Client: The target is a DNA-binding ArsR family transcriptional regulator from Actinomycetes: MSGRGMTVATGELGDPPADVLAEAAAAFGLLSSPPRLHIVWALAQGECDVTGLAERVGGALPAVSQHLAKLKLAGLVRSRREGRRVVYLIDDQDIVATVQVLVGRLAERAGRPGGHAHGLGA

The starting binder is: DEEIEEFMEEEAEAFVDLVEELGVSEEKALEALKDTFFDVFGQEPDEEHWEEARRKIRRKLRERRQ

Predicted complex (target, then binder):
Amino acid sequence: MSGRGMTVATGELGDPPADVLAEAAAAFGLLSSPPRLHIVWALAQGECDVTGLAERVGGALPAVSQHLAKLKLAGLVRSRREGRRVVYLIDDQDIVATVQVLVGRLAERAGRPGGHAHGLGA
Amino acid sequence: DEEIEEFMEEEAEAFVDLVEELGVSEEKALEALKDTFFDVFGQEPDEEHWEEARRKIRRKLRERRQ
Repeated sequence: MSGRGMTVATGELGDPPADVLAEAAAAFGLLSSPPRLHIVWALAQGECDVTGLAERVGGALPAVSQHLAKLKLAGLVRSRREGRRVVYLIDDQDIVATVQVLVGRLAERAGRPGGHAHGLGA
Repeated sequence: DEEIEEFMEEEAEAFVDLVEELGVSEEKALEALKDTFFDVFGQEPDEEHWEEARRKIRRKLRERRQ
């Protein structure tokens, strides 16, 4: 029993290591593009191919496909071949929950009659 | 053919940039490139274009390592 007992968490943790923060910042950087954020929002609700994503996001297939390639290499989405098409999905539930919480709450505030819709300031 | 060459050049650069930052395997990057090719052109790349894309990506990754 050596080396483990003195780091027992008491509900408090130190700051994350720098490489963890860098990885998270890179992921948020990819999501800071409205079309890429829209793509991730759509995939959080179910898997989809590039044609379906282009219909939802609006845009040319090459542009949507380039967004998907960046998301895929960053590990935010995955793909599989299904017959003659490629299907994109998110299987990381933490990513799904993160996007759904932020975007979904902002959409709820903006959509409520007489509600408080100014969560981002203005 | 020129569209395919332009696509491969643009995507090879984009893929190498992200692969080096995120540490994904060459195999994963090539799978993603094949998928993006299919998304854009509606068909799989032929063997010659695919081998050229693989060589471009491997060359660019090697240059970034040393």

Consultant: All structures, gains, losses and ties here are computed rather than measured.

Client: What happens with binder mutations Asp35 to Asn and Phe38 to Ser?

Consultant: Predicted affinity decreases. Asp35 originally forms salt bridges with target Lys72 and Arg81, while Phe38 lies against target Arg81 and Arg84 through Val86. The variant cannot be placed reliably, so lost charge and packing are only plausible causes.

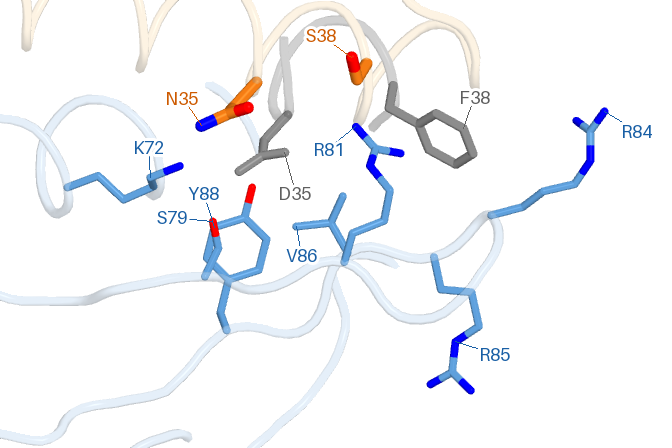
Asp35 to Asn and Phe38 to Ser, with old side chains gray, new ones orange, and target residues including Lys72, Arg81 and Val86 blue. In every panel, a dashed line is a polar contact in that particular model; some don't hold up in repeat predictions, and the text doesn't count them.

Client: And Glu11 to Lys with Asp39 to Thr?

Consultant: The pair is computed to be unfavorable. Glu11 hydrogen-bonds to target Gln66, and Asp39 to target Ser65 and Tyr88. The replacements may disrupt these bonds, though their placement is uncertain.

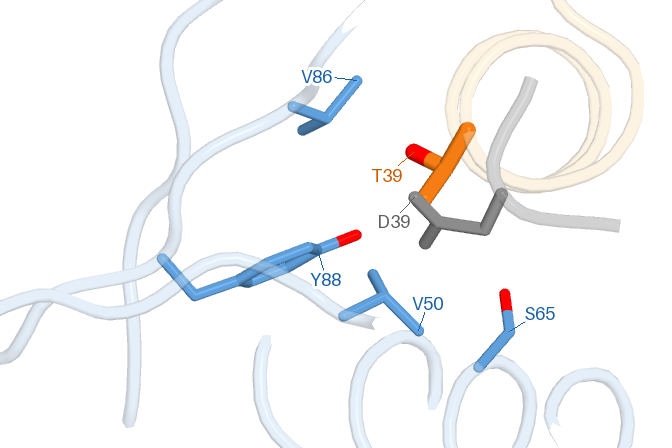
Asp39 to Thr beside target Val50, Ser65 and Tyr88.

Client: What about Val24 to Phe and Glu31 to Tyr?

Consultant: Predicted affinity is about the same, so the start remains the working design. Either loop residue at 24 rests on target Leu73. Tyr31 gives up only marginal contact with target Lys72 and Ser79, and binder Phe38 leaves target Arg85.

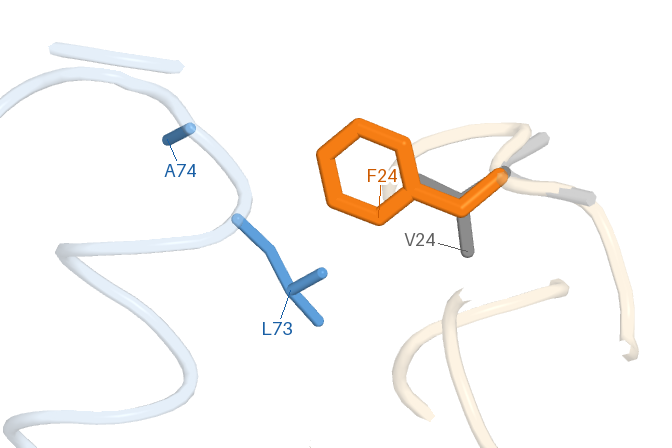
Val24 to Phe near target Leu73 and Ala74, with the old binder overlaid on the new pose.

Client: How do Leu18 to Ala, Leu22 to Phe and Asp39 to Leu fare?

Consultant: This is expected to be a weaker binder, and no dependable pose emerges. Alanine offers less to cover target Lys70 and Leu73, while leucine cannot reproduce Asp39's side-chain hydrogen bonds. Either could contribute.

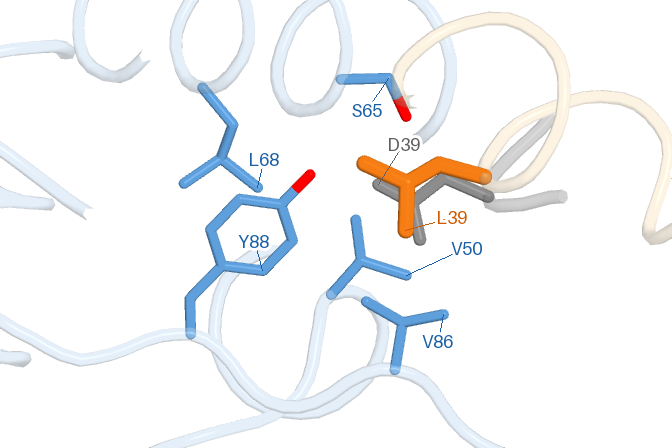
Asp39 to Leu among target Val50, Ser65 and Tyr88.

Client: Phe15 to Leu with Leu22 to Ile?

Consultant: The round is computed to be neutral and is set aside. Leu15 keeps target Leu73 but loses Ala69, and Ile22 still meets target Ala74. The binder's first helix seems to tolerate hydrophobic swaps here.

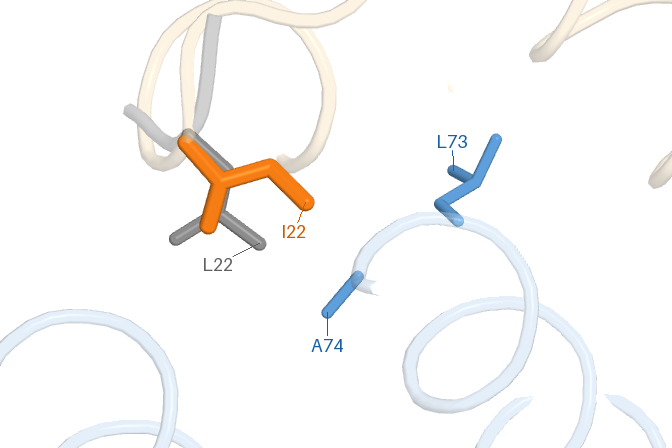
Leu22 to Ile near target Leu73 and Ala74, with the old binder overlaid on the new pose.

Client: What do Phe38 to Ile and Gln43 to Arg do?

Consultant: Predicted affinity increases greatly, and both enter the working design. Ile38 keeps target Arg81, Arg85 and Val86 but releases Arg84, which the binder's new Arg43 grazes. Target Arg81 trades its salt bridge to binder Glu44 for a backbone hydrogen bond with binder Glu31 and contact with Lys34. The smaller isoleucine may let the second helix settle against the target's strands, but neither mutation is tested alone.

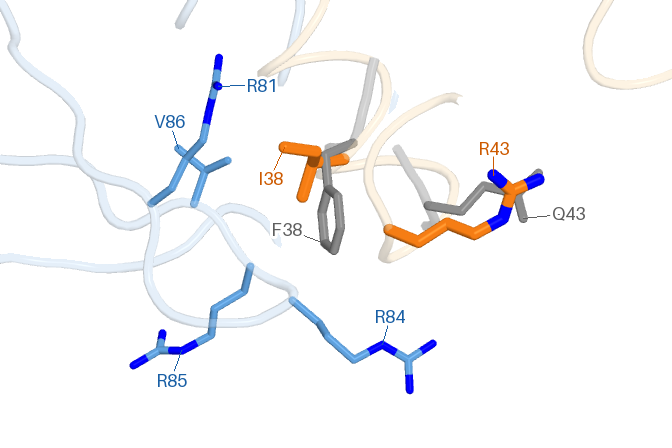
Phe38 to Ile and Gln43 to Arg by target Arg81, Arg84, Arg85 and Val86.

Client: And Glu31 to Asp with Asp39 to Asn?

Consultant: These are computed to be favorable and are carried forward. Asp31 keeps the links to target Arg81 and adds a salt bridge to Lys72. Asn39 still hydrogen-bonds to target Ser65 and Tyr88, suggesting that this site needs no negative charge.

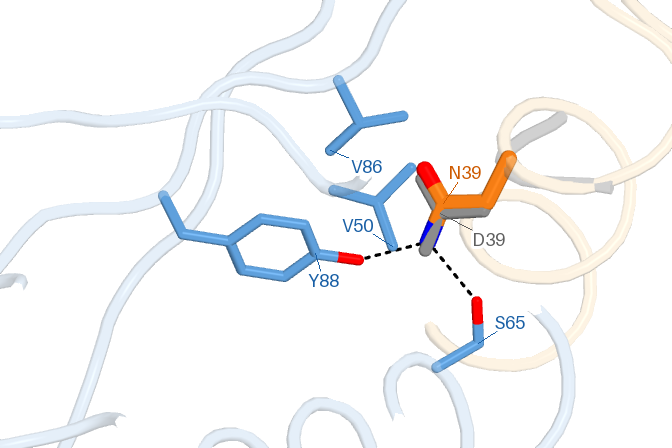
Asp39 to Asn with target Val50, Ser65 and Tyr88.

Client: How about Phe15 to Met and Leu22 to Phe?

Consultant: Predicted affinity hardly moves, and the working design stays. Met15 keeps target Ala69, while Phe22 reaches beyond target Leu73 to Leu30 and Ala74. The contacts don't explain why this extra packing brings no gain.

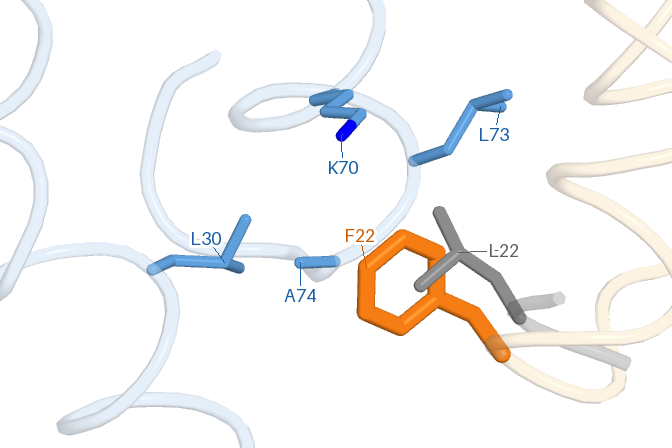
Leu22 to Phe near target Leu30, Leu73 and Ala74.

Client: Phe15 to Ser and Ile38 to Trp?

Consultant: A much weaker binder is expected. Ser15 loses target Ala69. Trp38 gains a hydrogen bond to the backbone of target Arg84 but loses Arg85, and binder Asp31 loses its bonds to target Lys72 and Arg81. The bulky ring may disturb that network.

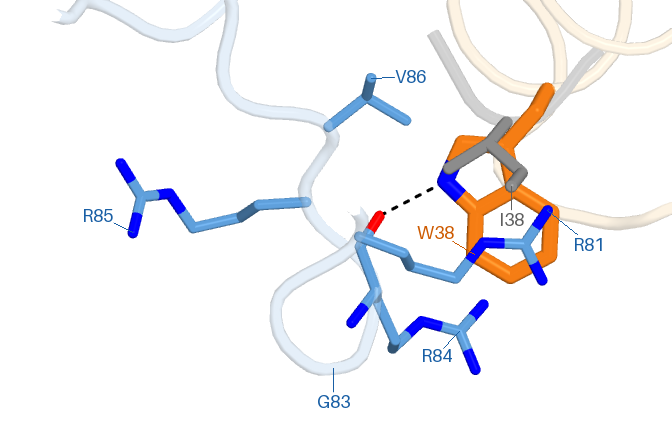
Ile38 to Trp beside target Arg81, Arg84 and Val86.

Client: What comes of Ala14 to Gln and Gly42 to Gln?

Consultant: The computed effect is negligible, so neither is kept. Gln14 gains a hydrogen bond to target Gln66, and Gln42 only brushes target Leu61 and Arg84. The new bond may merely replace one with water.

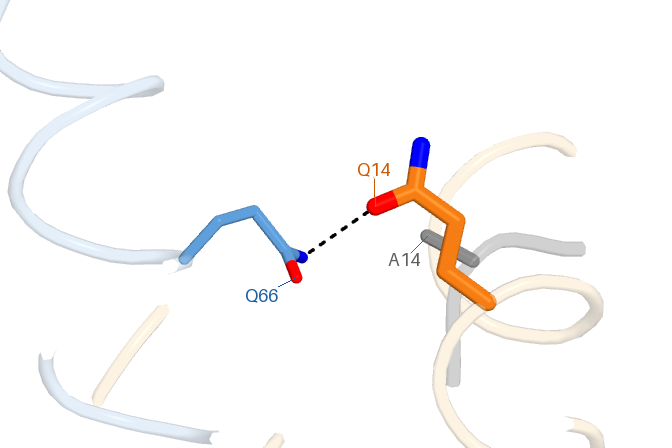
Ala14 to Gln next to target Gln66.

Client: And Ile38 to Glu, Asn39 to Gln and Gly42 to Tyr?

Consultant: Predicted affinity decreases sharply, with no trustworthy pose. Possibly glutamate suits target Val86 poorly, glutamine is too long for target Ser65 and Tyr88, or tyrosine constrains the binder's loop.

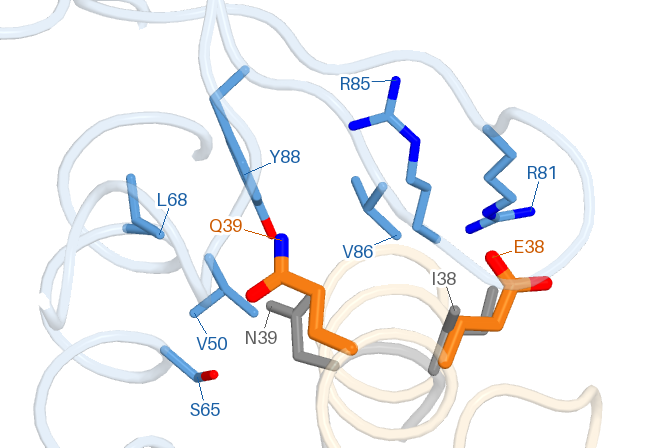
Asn39 to Gln and Ile38 to Glu, overlaid on the earlier pose near target Ser65, Val86 and Tyr88.

Client: What about Ala14 to Val, Leu18 to Phe and Thr36 to His?

Consultant: This is expected to be a stronger binder and becomes the working design. Thr36 simply rests against target Ser65, whereas His36 also hydrogen-bonds to it and reaches target Gln66. Phe18 presents a larger surface to target Lys70 and Leu73, and Val14 remains peripheral. Histidine's new contacts are suggestive, but the credit belongs to the group.

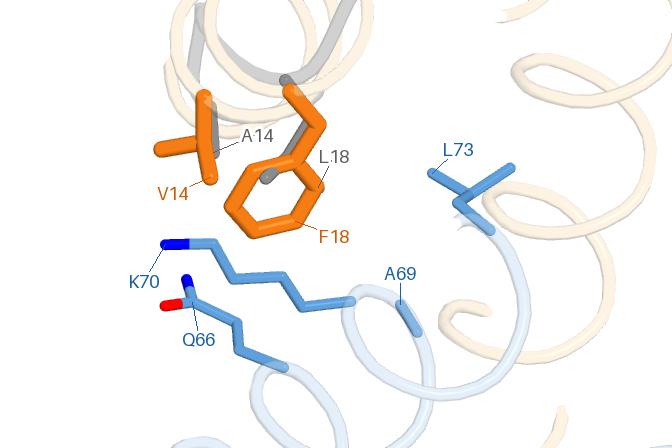
Leu18 to Phe and Ala14 to Val along target Gln66, Lys70 and Leu73.

Client: Ile38 to Arg with Arg43 to Ala?

Consultant: That round is computed to be unfavorable. Arg38 loses target Arg85 and brings positive charge close to target Arg81, which loses its backbone hydrogen bond with binder Asp31. Repulsion is plausible, although Ala43 also drops a faint contact with target Arg84.

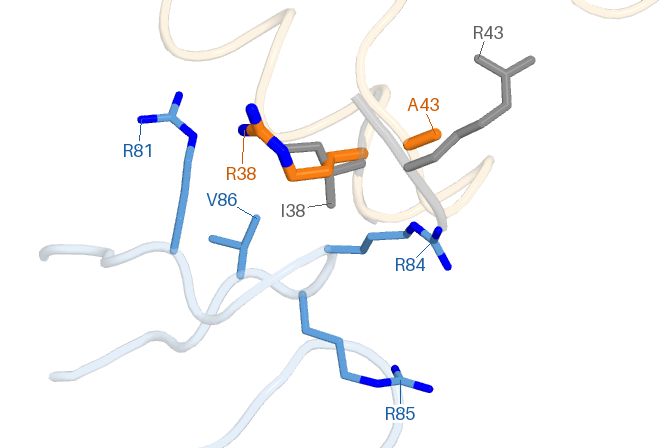
Ile38 to Arg and Arg43 to Ala by target Arg81, Arg84 and Val86.

Client: How do Ala29 to Glu and Asn39 to Ile turn out?

Consultant: There is a large decrease in predicted affinity. Ile39 touches more of the target, including Leu61 and Val86, but forfeits the hydrogen bonds to Ser65 and Tyr88. Covering those hydroxyls without a partner is probably costly. Glu29 stays marginal, and binder Glu21 loses its salt bridge to target Lys70.

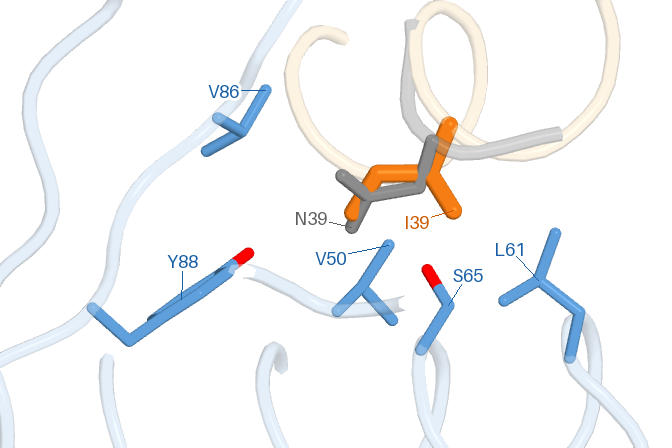
Asn39 to Ile among target Leu61, Ser65, Val86 and Tyr88.

Client: And Leu22 to Ala with Lys34 to Tyr?

Consultant: The expected result is a weaker binder. Ala22 surrenders most of the packing on target Leu73 and Ala74. Tyr34 stays against target Arg81 without lysine's like charge, but any relief seems insufficient.

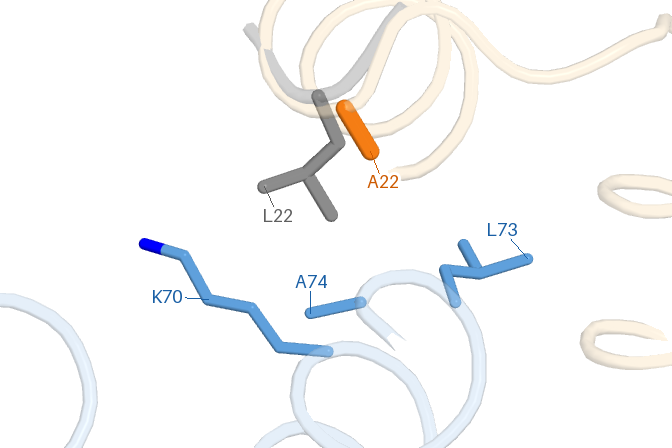
Leu22 to Ala near target Lys70, Leu73 and Ala74.

Client: What of Phe18 to Ser and Ile38 to Lys?

Consultant: They are computed to be strongly unfavorable. Ser18 scarcely reaches target Lys70 and Leu73. Lys38 keeps only the packing on target Val86 and sits near the like-charged Arg81. Lost hydrophobic contact and repulsion may both matter.

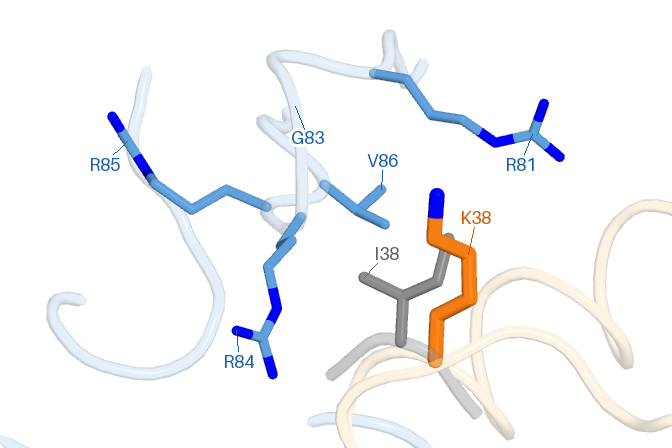
Ile38 to Lys beside target Arg81, Arg85 and Val86.

Client: Glu11 to Ala, Asn39 to His and Arg43 to Trp?

Consultant: Predicted affinity decreases steeply. Ala11 loses the hydrogen bond to target Gln66, His39 bonds to target Tyr88 but no longer Ser65, and Trp43 finds no lasting partner. Binder Asp31 also loses its bonds to target Arg81, so the damage may be spread out.

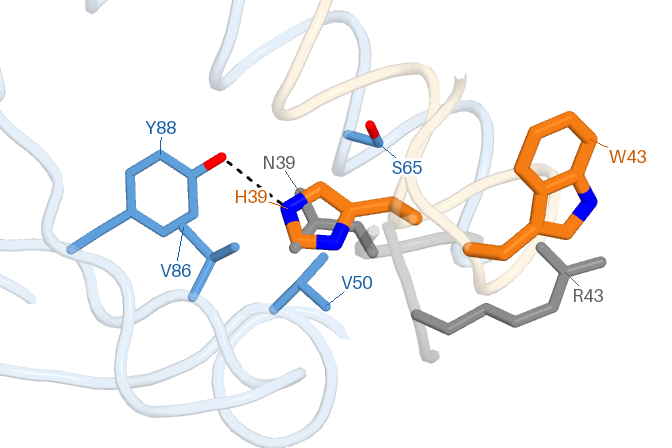
Asn39 to His and Arg43 to Trp, shown with target Val50, Ser65 and Tyr88.

Client: How about Lys34 to Gln and Asp35 to Gly?

Consultant: This is expected to be a far weaker binder. Gln34 leaves target Arg81, and Gly35 loses the salt bridges to target Lys72 and Arg81 and the hydrogen bond to Ser79. Glycine may also loosen the helix.

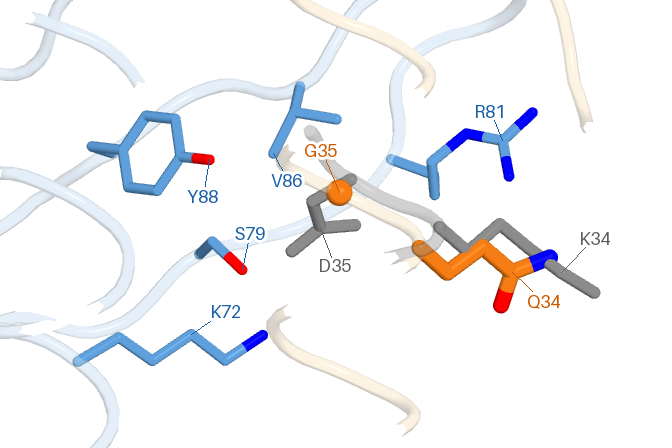
Asp35 to Gly and Lys34 to Gln near target Lys72, Ser79 and Arg81.

Client: Which design is best overall?

Consultant: It carries Val14, Phe18, Asp31, His36, Ile38, Asn39 and Arg43, and its predicted affinity is far above the start's: DEEIEEFMEEEAEVFVDFVEELGVSEEKALDALKDHFINVFGREPDEEHWEEARRKIRRKLRERRQ

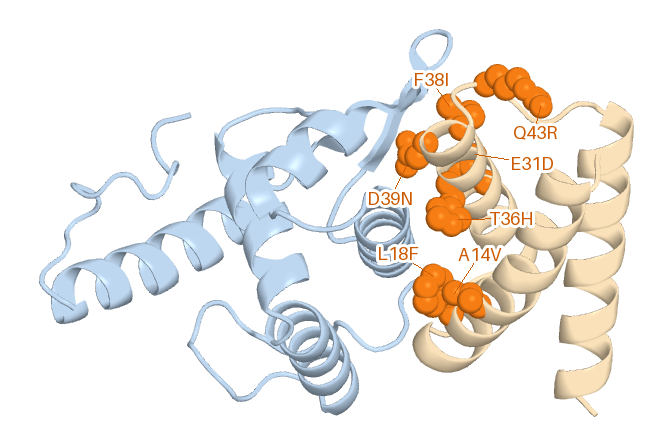
The final complex, with the target pale blue, the binder pale orange and the changed side chains as orange spheres.

Client: What does this target want from a binder?

Consultant: On the binder's second helix, the predictions favor aspartates at 31 and 35 facing target Lys72 and Arg81, and a compact hydrophobe, isoleucine, at 38 against target Arg81, Arg85 and Val86. They also favor well-fitted hydrogen bonding: histidine at 36 for target Ser65, and asparagine or aspartate at 39 for target Ser65 and Tyr88. On the first helix, they favor sizeable hydrophobes at 15, 18 and 22 over target Ala69, Leu73 and Ala74, with Glu11 and Glu21 retained for target Gln66 and Lys70.

The predictions argue against removing the acid at 35, charge or tryptophan at 38, hydrophobic or longer side chains at 39, and serine or alanine in place of the first helix's hydrophobes. Every round combines mutations, so each single-position preference remains an inference.